# Fitting a nanobody to the helices and strand of a DUF6968 domain

The site on this target, a DUF6968 domain-containing protein from Alphaproteobacteria, posed a mixed chemical problem. Helices bearing leucine, proline and alanine lay beside a more polar strand, with lysine and arginine nearby. A binder had to cover the nonpolar surface while accommodating those charges.

Target sequence: MGTLCVERDIYCRRAGAWAKGNISVYQPFQDLKFDEKGDTWRCDISIEWQDFSCRKNHYGSNGYQALELALRLVPSLIAATDDFHKRNLALYSGDVILDSASLREFFHARLIGDV

Starting nanobody (VHH): QVQLVESGGGLVQSGDSLRLSCTASGRIVRLDLMGWYRQAPGKRRELVADIFISGIAKYADSVKGRFTISRDNTKDTVYLQMNSLKPEDTAVYYCNAISVEEVAGYWGKGTQVTVSS

Modelled complex:
Amino acid sequence: MGTLCVERDIYCRRAGAWAKGNISVYQPFQDLKFDEKGDTWRCDISIEWQDFSCRKNHYGSNGYQALELALRLVPSLIAATDDFHKRNLALYSGDVILDSASLREFFHARLIGDV
Amino acid sequence: QVQLVESGGGLVQSGDSLRLSCTASGRIVRLDLMGWYRQAPGKRRELVADIFISGIAKYADSVKGRFTISRDNTKDTVYLQMNSLKPEDTAVYYCNAISVEEVAGYWGKGTQVTVSS
Repeated sequence: MGTLCVERDIYCRRAGAWAKGNISVYQPFQDLKFDEKGDTWRCDISIEWQDFSCRKNHYGSNGYQALELALRLVPSLIAATDDFHKRNLALYSGDVILDSASLREFFHARLIGDV
Repeated sequence: QVQLVESGGGLVQSGDSLRLSCTASGRIVRLDLMGWYRQAPGKRRELVADIFISGIAKYADSVKGRFTISRDNTKDTVYLQMNSLKPEDTAVYYCNAISVEEVAGYWGKGTQVTVSS
């Protein structure tokens, strides 16, 4: 993993107890291994809690696009997990269980000017 | 509802080839990422390979140079060409698809691949 760009907490419940996990998105870079012409940009993603780990990336035509597409991929990666389907995830410890509606709302509520 | 159906598994000898297919059906949605995972008895499910709708692919180190992933976006189908199979490739192979627009991931029921020595 390269330089961290943005991150946030995510919480996973095991046997009634919540523990803090992490979603990290890293600074985009040109991945010359996949494009010897140097025109492929890559943005790495790390999603972790307790005994779960998912590492993915997304490519784009420039660093801006690679980052945008990686951020948009994150909620769908979460939705694919067993812990999501078993209703064991939340954005805050002991708070409302993350589901499809709240997952979409949270990741779409980050507009310019929102806190 | 999106459904993923795998095919092409079976029993083969070490050194043989197999080709897996997985087709998405049901409600038509954009599948930004499709891929294959495998799970051997007593082991965790692990990524084998995945491929973006753009054609960019990634492979686990254990299969690089032997396996090739591809997709036909007009048929919503992903393929895994498995060459030079080894007994350690024995597992249930699962198709996976990720839709950004639907904020969803989908899994197939799996297809058994068994490689005897």

All structures and binding outcomes here came from computation, not experiment. Numbering runs sequentially along each chain rather than following an antibody scheme. Changes always refer to the binder, and each mutant was compared with the parent sequence, the best design up to that point.

## Target K56 and the CDR3 tip

The first mutant was L33Q/D50E/V103A. L33 in CDR1 had rested against target K56, D50 in CDR2 had formed a salt bridge with that lysine, and V103 in CDR3 had nestled against target P75, L103 and R104. According to the prediction, these changes made the binder far worse at holding the target. No reliable pose emerged, so the loss could not be traced to one change.

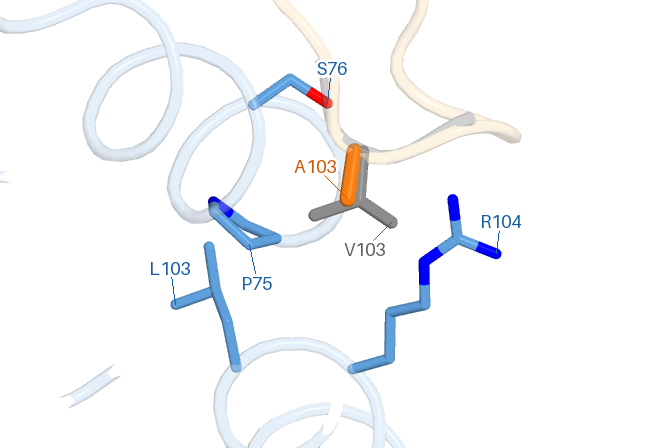
V103A, laid onto the parent's pose, is shown near target P75, L103 and R104, with the old side chain gray, the new one orange and target residues blue. Throughout, dashed lines are the polar contacts of just the one model drawn; some don't hold up in repeat predictions, and the text doesn't count them.

D50E/V100I lengthened both the acid paired with target K56 and a CDR3 valine lying against target R72 and L73. When this pair was modeled, the complex was stabilized, and the mutant became the parent sequence. E50 kept the salt bridge and also packed against K56, while I100 kept the valine's partners. Extra hydrocarbon may have improved the fit at either position.

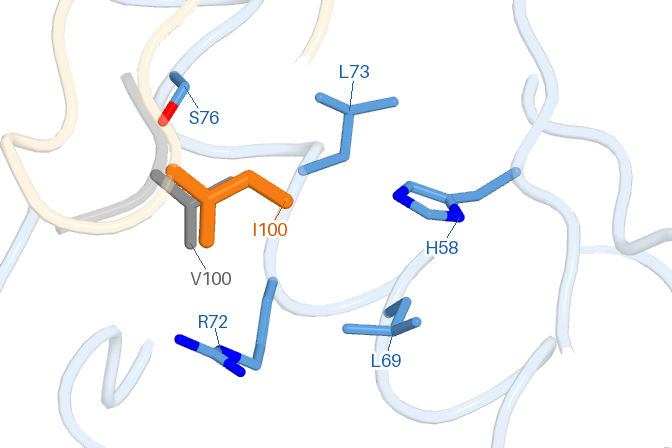
V100I is shown with target H58, L69, R72, L73 and S76.

V103S put a small polar residue where valine had touched target P75, L103 and R104. Placed in the parent sequence, it shifted predicted binding very unfavorably. Serine hydrogen-bonded to target H108 but lost the valine's packing, and a salt bridge between binder R45 and target D82 disappeared. The hydrogen bond was apparently poor compensation.

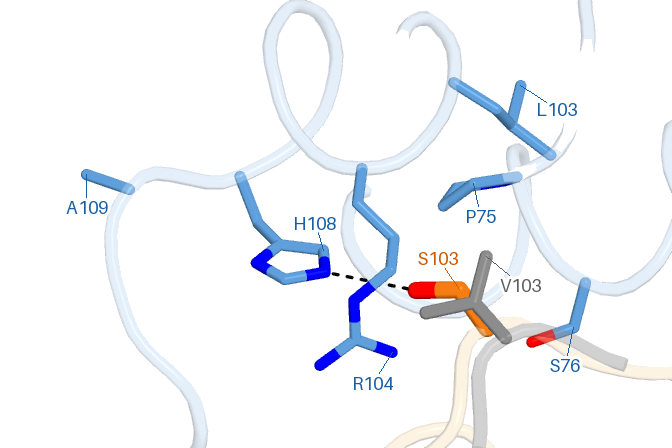
V103S is shown with target P75, L103, R104 and H108.

## CDR2 and the target's strand

K58Q removed a positive charge that had sat close to target R42. The change helped predicted binding and was carried forward. Q58 hydrogen-bonded to target N57, so the gain plausibly combined relief from repulsion with a new polar contact.

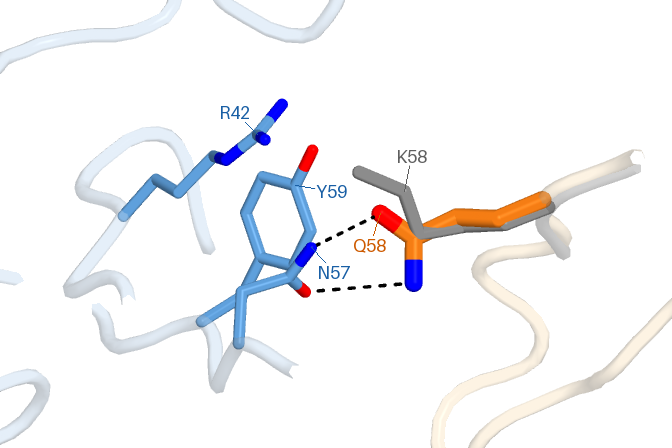
K58Q is shown with target R42, N57 and Y59.

I56D/I98Q made two isoleucines polar. I56 in CDR2 had leaned on target F34 and Y59, and I98 in CDR3 on target S76 and L77. This variant probably bound far worse, by the model's estimate. It had no dependable pose. Burying polar groups against nonpolar surface is costly, which could have mattered at either position.

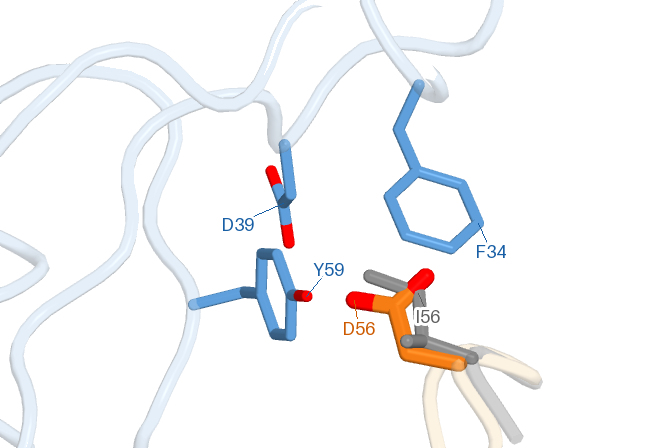
I56D, laid onto the parent's pose, is shown with target F34, D39 and Y59.

E50F/I56V replaced the acid paired with target K56 and shortened the isoleucine against target F34 and Y59. Given these changes, the binder was expected to bind far worse. Both new residues still touched the same partners, and binder F52 gained contact with target N57, but the salt bridge was gone. Its loss was the likeliest cause, though the smaller valine may have contributed.

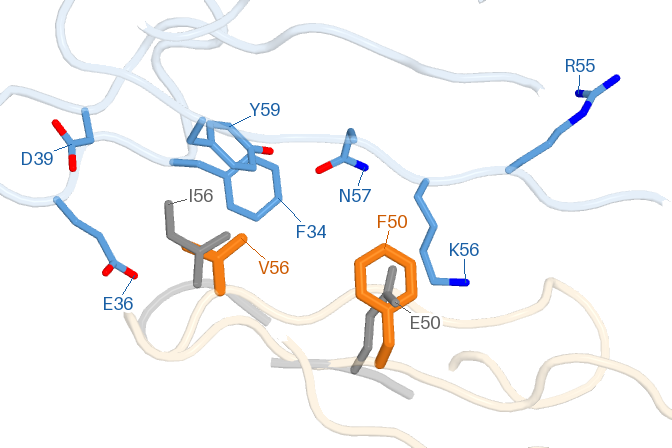
I56V and E50F are shown with target residues including F34, K56 and Y59.

## CDR1 and the contacts around target R104

R30Q neutralized a CDR1 arginine that had no lasting contact with the target. According to the prediction, it left the binder about as good at holding the target, and the parent sequence was kept. Glutamine made no lasting contact either, suggesting that this position lay outside the interface.

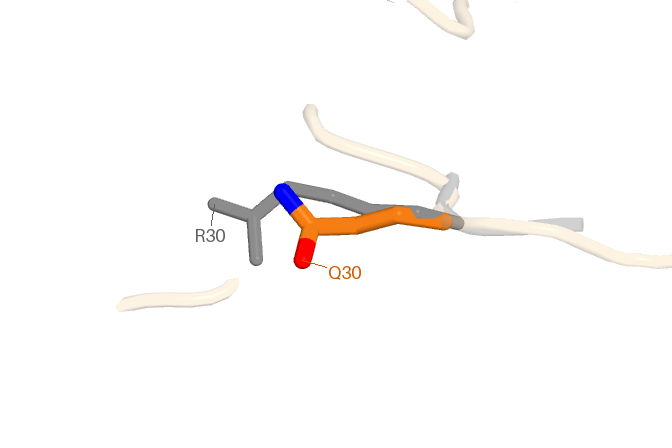
R30Q is shown with no target residue close enough to draw.

V103A, now tested alone, trimmed the valine touching target P75, L103 and R104. When it was modeled, the complex was destabilized. Alanine reached only P75. The penalty was milder than with serine, consistent with a spot that favored both nonpolar character and enough bulk to fill it.

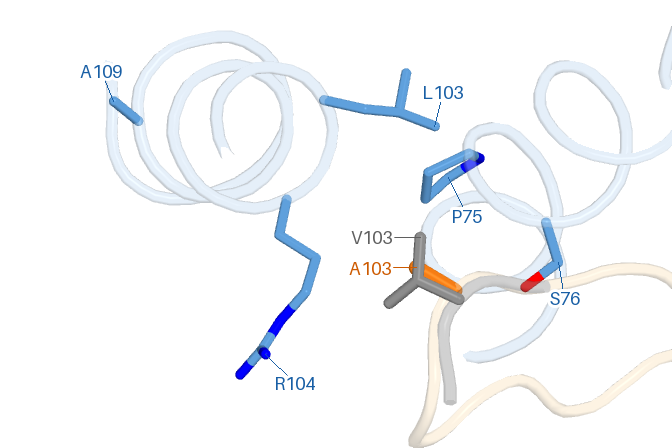
V103A is shown with target P75, S76, L103 and R104.

Q58H/V103N altered the glutamine bonded to target N57 and that same valine. In the parent sequence, the pair shifted predicted binding very unfavorably. No trustworthy pose was found. A polar amide at binder position 103 could have repeated serine's difficulty, but the histidine's role remained unknown.

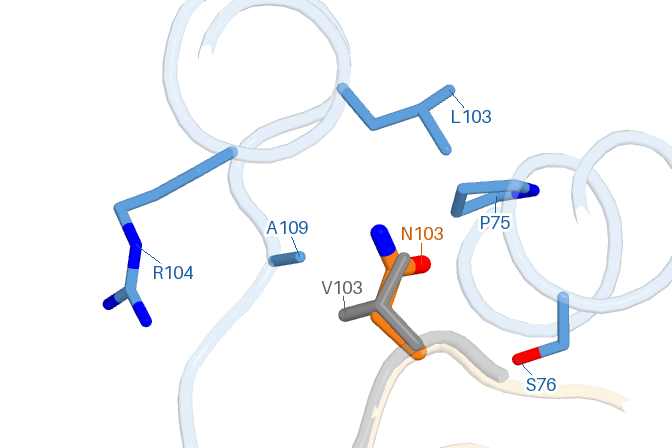
V103N is shown with target P75, S76, L103 and R104.

L33V/E102D/A104L came next. L33 had packed against target K56, the backbone of E102 had hydrogen-bonded to target R104, and A104 had only grazed target S76 and A79. Together the changes hurt predicted binding severely. D102 kept its backbone bond and L104 made one to S76, but V33 lost hold of K56. Binder E50 also stopped packing on K56, while binder Q58 gained contacts with target Y59 and binder I98 moved from target L77 to L73. This suggested a less favorable seating, with no single change identifiable as the cause.

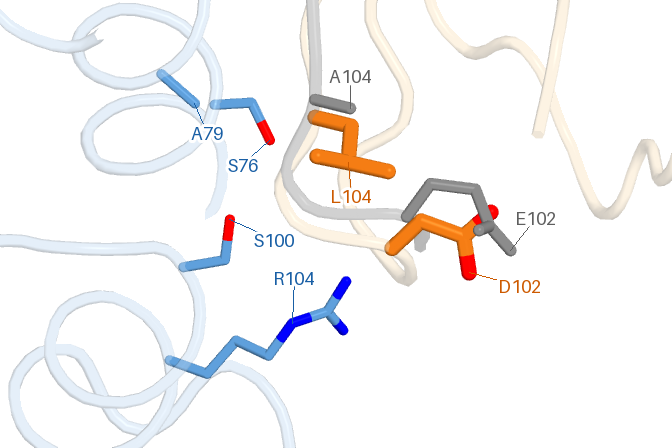
A104L and E102D are shown with target S76, A79, S100 and R104.

## Charged side chains and the helical face

I28T/E50D/E101D changed a CDR1 residue with no steady contact, restored the original aspartate opposite target K56, and shortened a CDR3 glutamate that had brushed target R104. The variant probably bound better, as modeled, and became the parent sequence. T28 stayed clear of the target, D50 kept the salt bridge without glutamate's packing, and D101 formed a salt bridge with target R72. That new pairing was the most plausible source of the gain, although it was not tested alone.

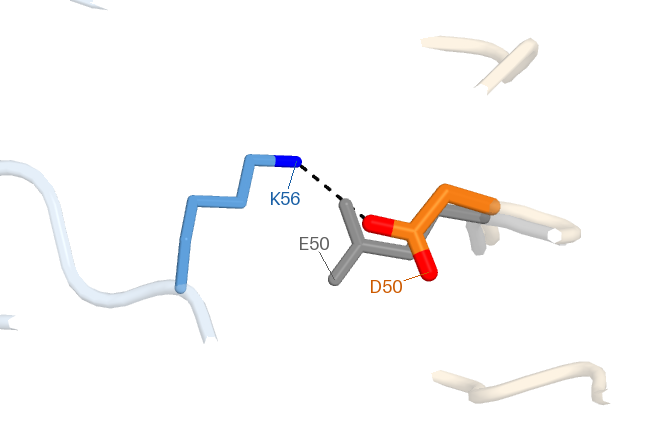
E50D is shown with target K56.

I98V/D101L/A104Y shortened the isoleucine on target S76 and L77, removed the acid paired with target R72, and enlarged the alanine beside target S76 and A79. With these changes, the binder was expected to bind far worse. Its pose was uncertain, leaving reduced packing, the missing charge and crowding by tyrosine all as possible explanations.

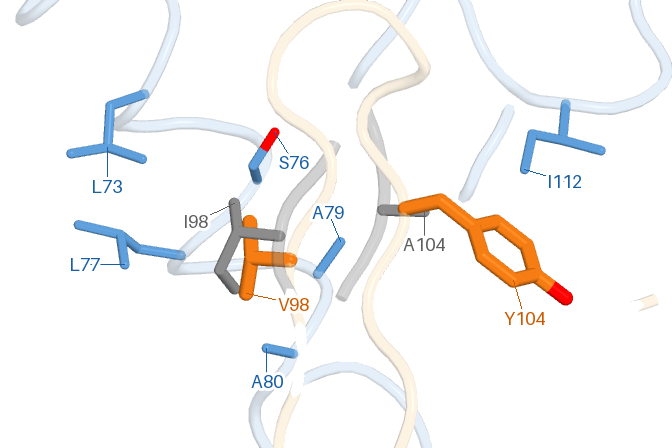
I98V and A104Y are shown with target residues including S76, L77 and A79.

## CDR2 and the far end of CDR3

F52L/A104D removed an aromatic ring that lay against target H58 and Y59, and put a charge where alanine had skimmed target S76 and A79. According to the prediction, the pair made the binder far worse at holding the target. No convincing pose resulted. Leucine may have matched the target's rings poorly, or aspartate may have been hard to accommodate beside the helix.

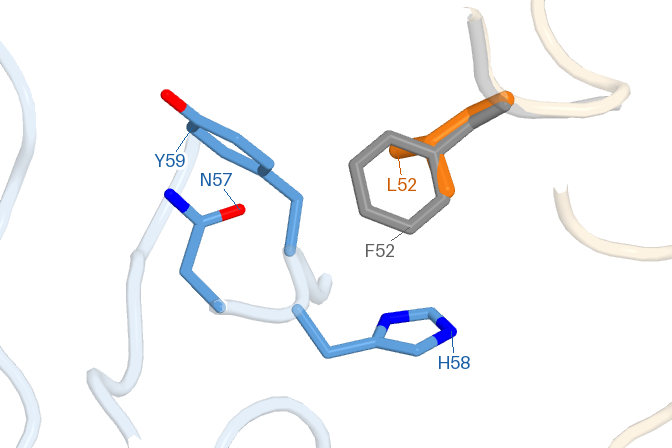
F52L, laid onto the parent's pose, is shown with target N57, H58 and Y59.

Q58M/G105N replaced the glutamine bonded to target N57 and a CDR3 glycine in faint contact with target S76, A79 and A80. When these were modeled, the complex was greatly destabilized and could not be placed with confidence. Methionine lacked the amide for that hydrogen bond, and asparagine may have crowded the helix.

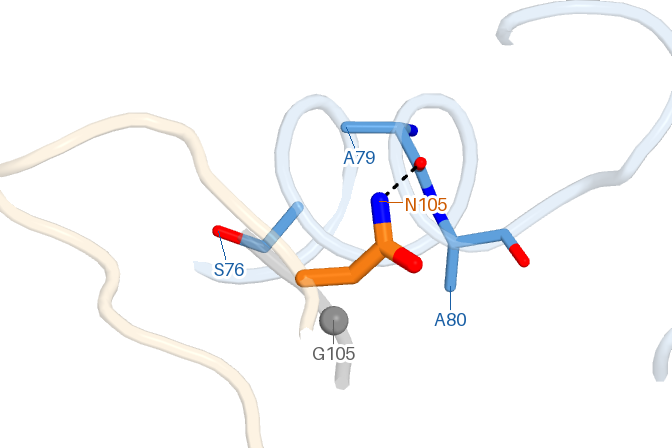
G105N is shown with target S76, A79 and A80.

L33Q/D101K/G105A changed the leucine on target K56, reversed the charge facing target R72, and added a methyl group to the glycine beside the helix. Placed in the parent sequence, the set shifted predicted binding very unfavorably. Q33 hydrogen-bonded to K56 and the backbone of target N57, and binder A104 gained a backbone bond to target S76. However, K101 lost the salt bridge and merely brushed target D114, while A105 only grazed S76 and A80. Binder I98, V103 and W107 lost contacts with target S76, L103 and A80, respectively. The new hydrogen bonds apparently could not offset a loosened grip on the helices.

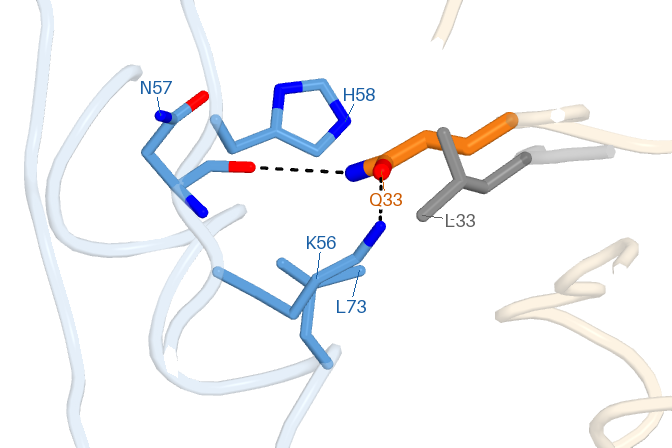
L33Q is shown with target K56, N57, H58 and L73.

G105D altered only the glycine close to target S76, A79 and A80. The change hurt predicted binding severely and left no reliable pose. Since every mutant that replaced this glycine fared badly, the position may have needed its small size or backbone flexibility.

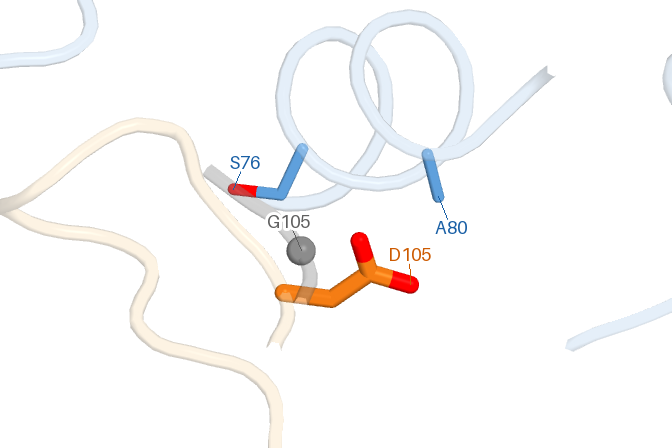
G105D is shown with target S76 and A80.

## The whole interface

The best design was the I28T/E50D/E101D mutant, which differed from the start by I28T/K58Q/V100I/E101D. Its modeled interface was confident, and it was predicted to bind far better than the starting nanobody.

Final sequence: QVQLVESGGGLVQSGDSLRLSCTASGRTVRLDLMGWYRQAPGKRRELVADIFISGIAQYADSVKGRFTISRDNTKDTVYLQMNSLKPEDTAVYYCNAISIDEVAGYWGKGTQVTVSS

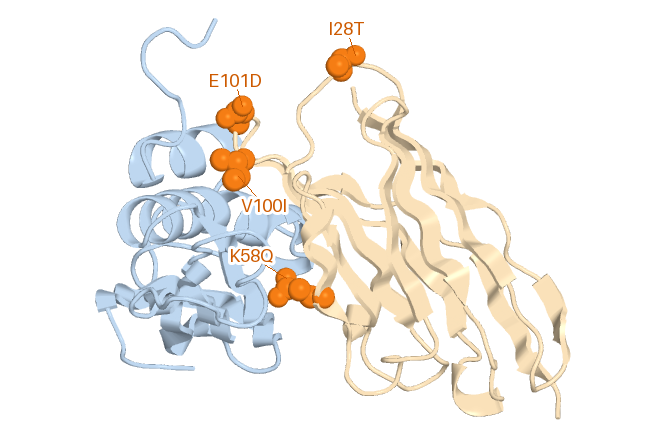
The final complex is shown with the target pale blue, the binder pale orange and side chains that differ from the start as orange spheres.

Along the target's strand, the predictions favored an acid at binder position 50 to pair with K56, supported by binder L33 and a hydrogen bond from framework Y37. They favored neutral glutamine over lysine at binder position 58, near target N57 and R42. Binder F52 and I56 covered target H58, Y59 and F34, though neither was changed alone.

On the helices, the predictions favored nonpolar, branched side chains at binder positions 98, 100 and 103, with the clearest evidence for V103. Binder D101 paired with target R72, while hydrogen bonds involving the main chain tied binder S99, E102 and W107 to target S76, R104 and A80. The models argued against shrinking V103, making it polar or replacing G105. Less directly, they also disfavored removing the acids at binder positions 50 and 101 or enlarging A104.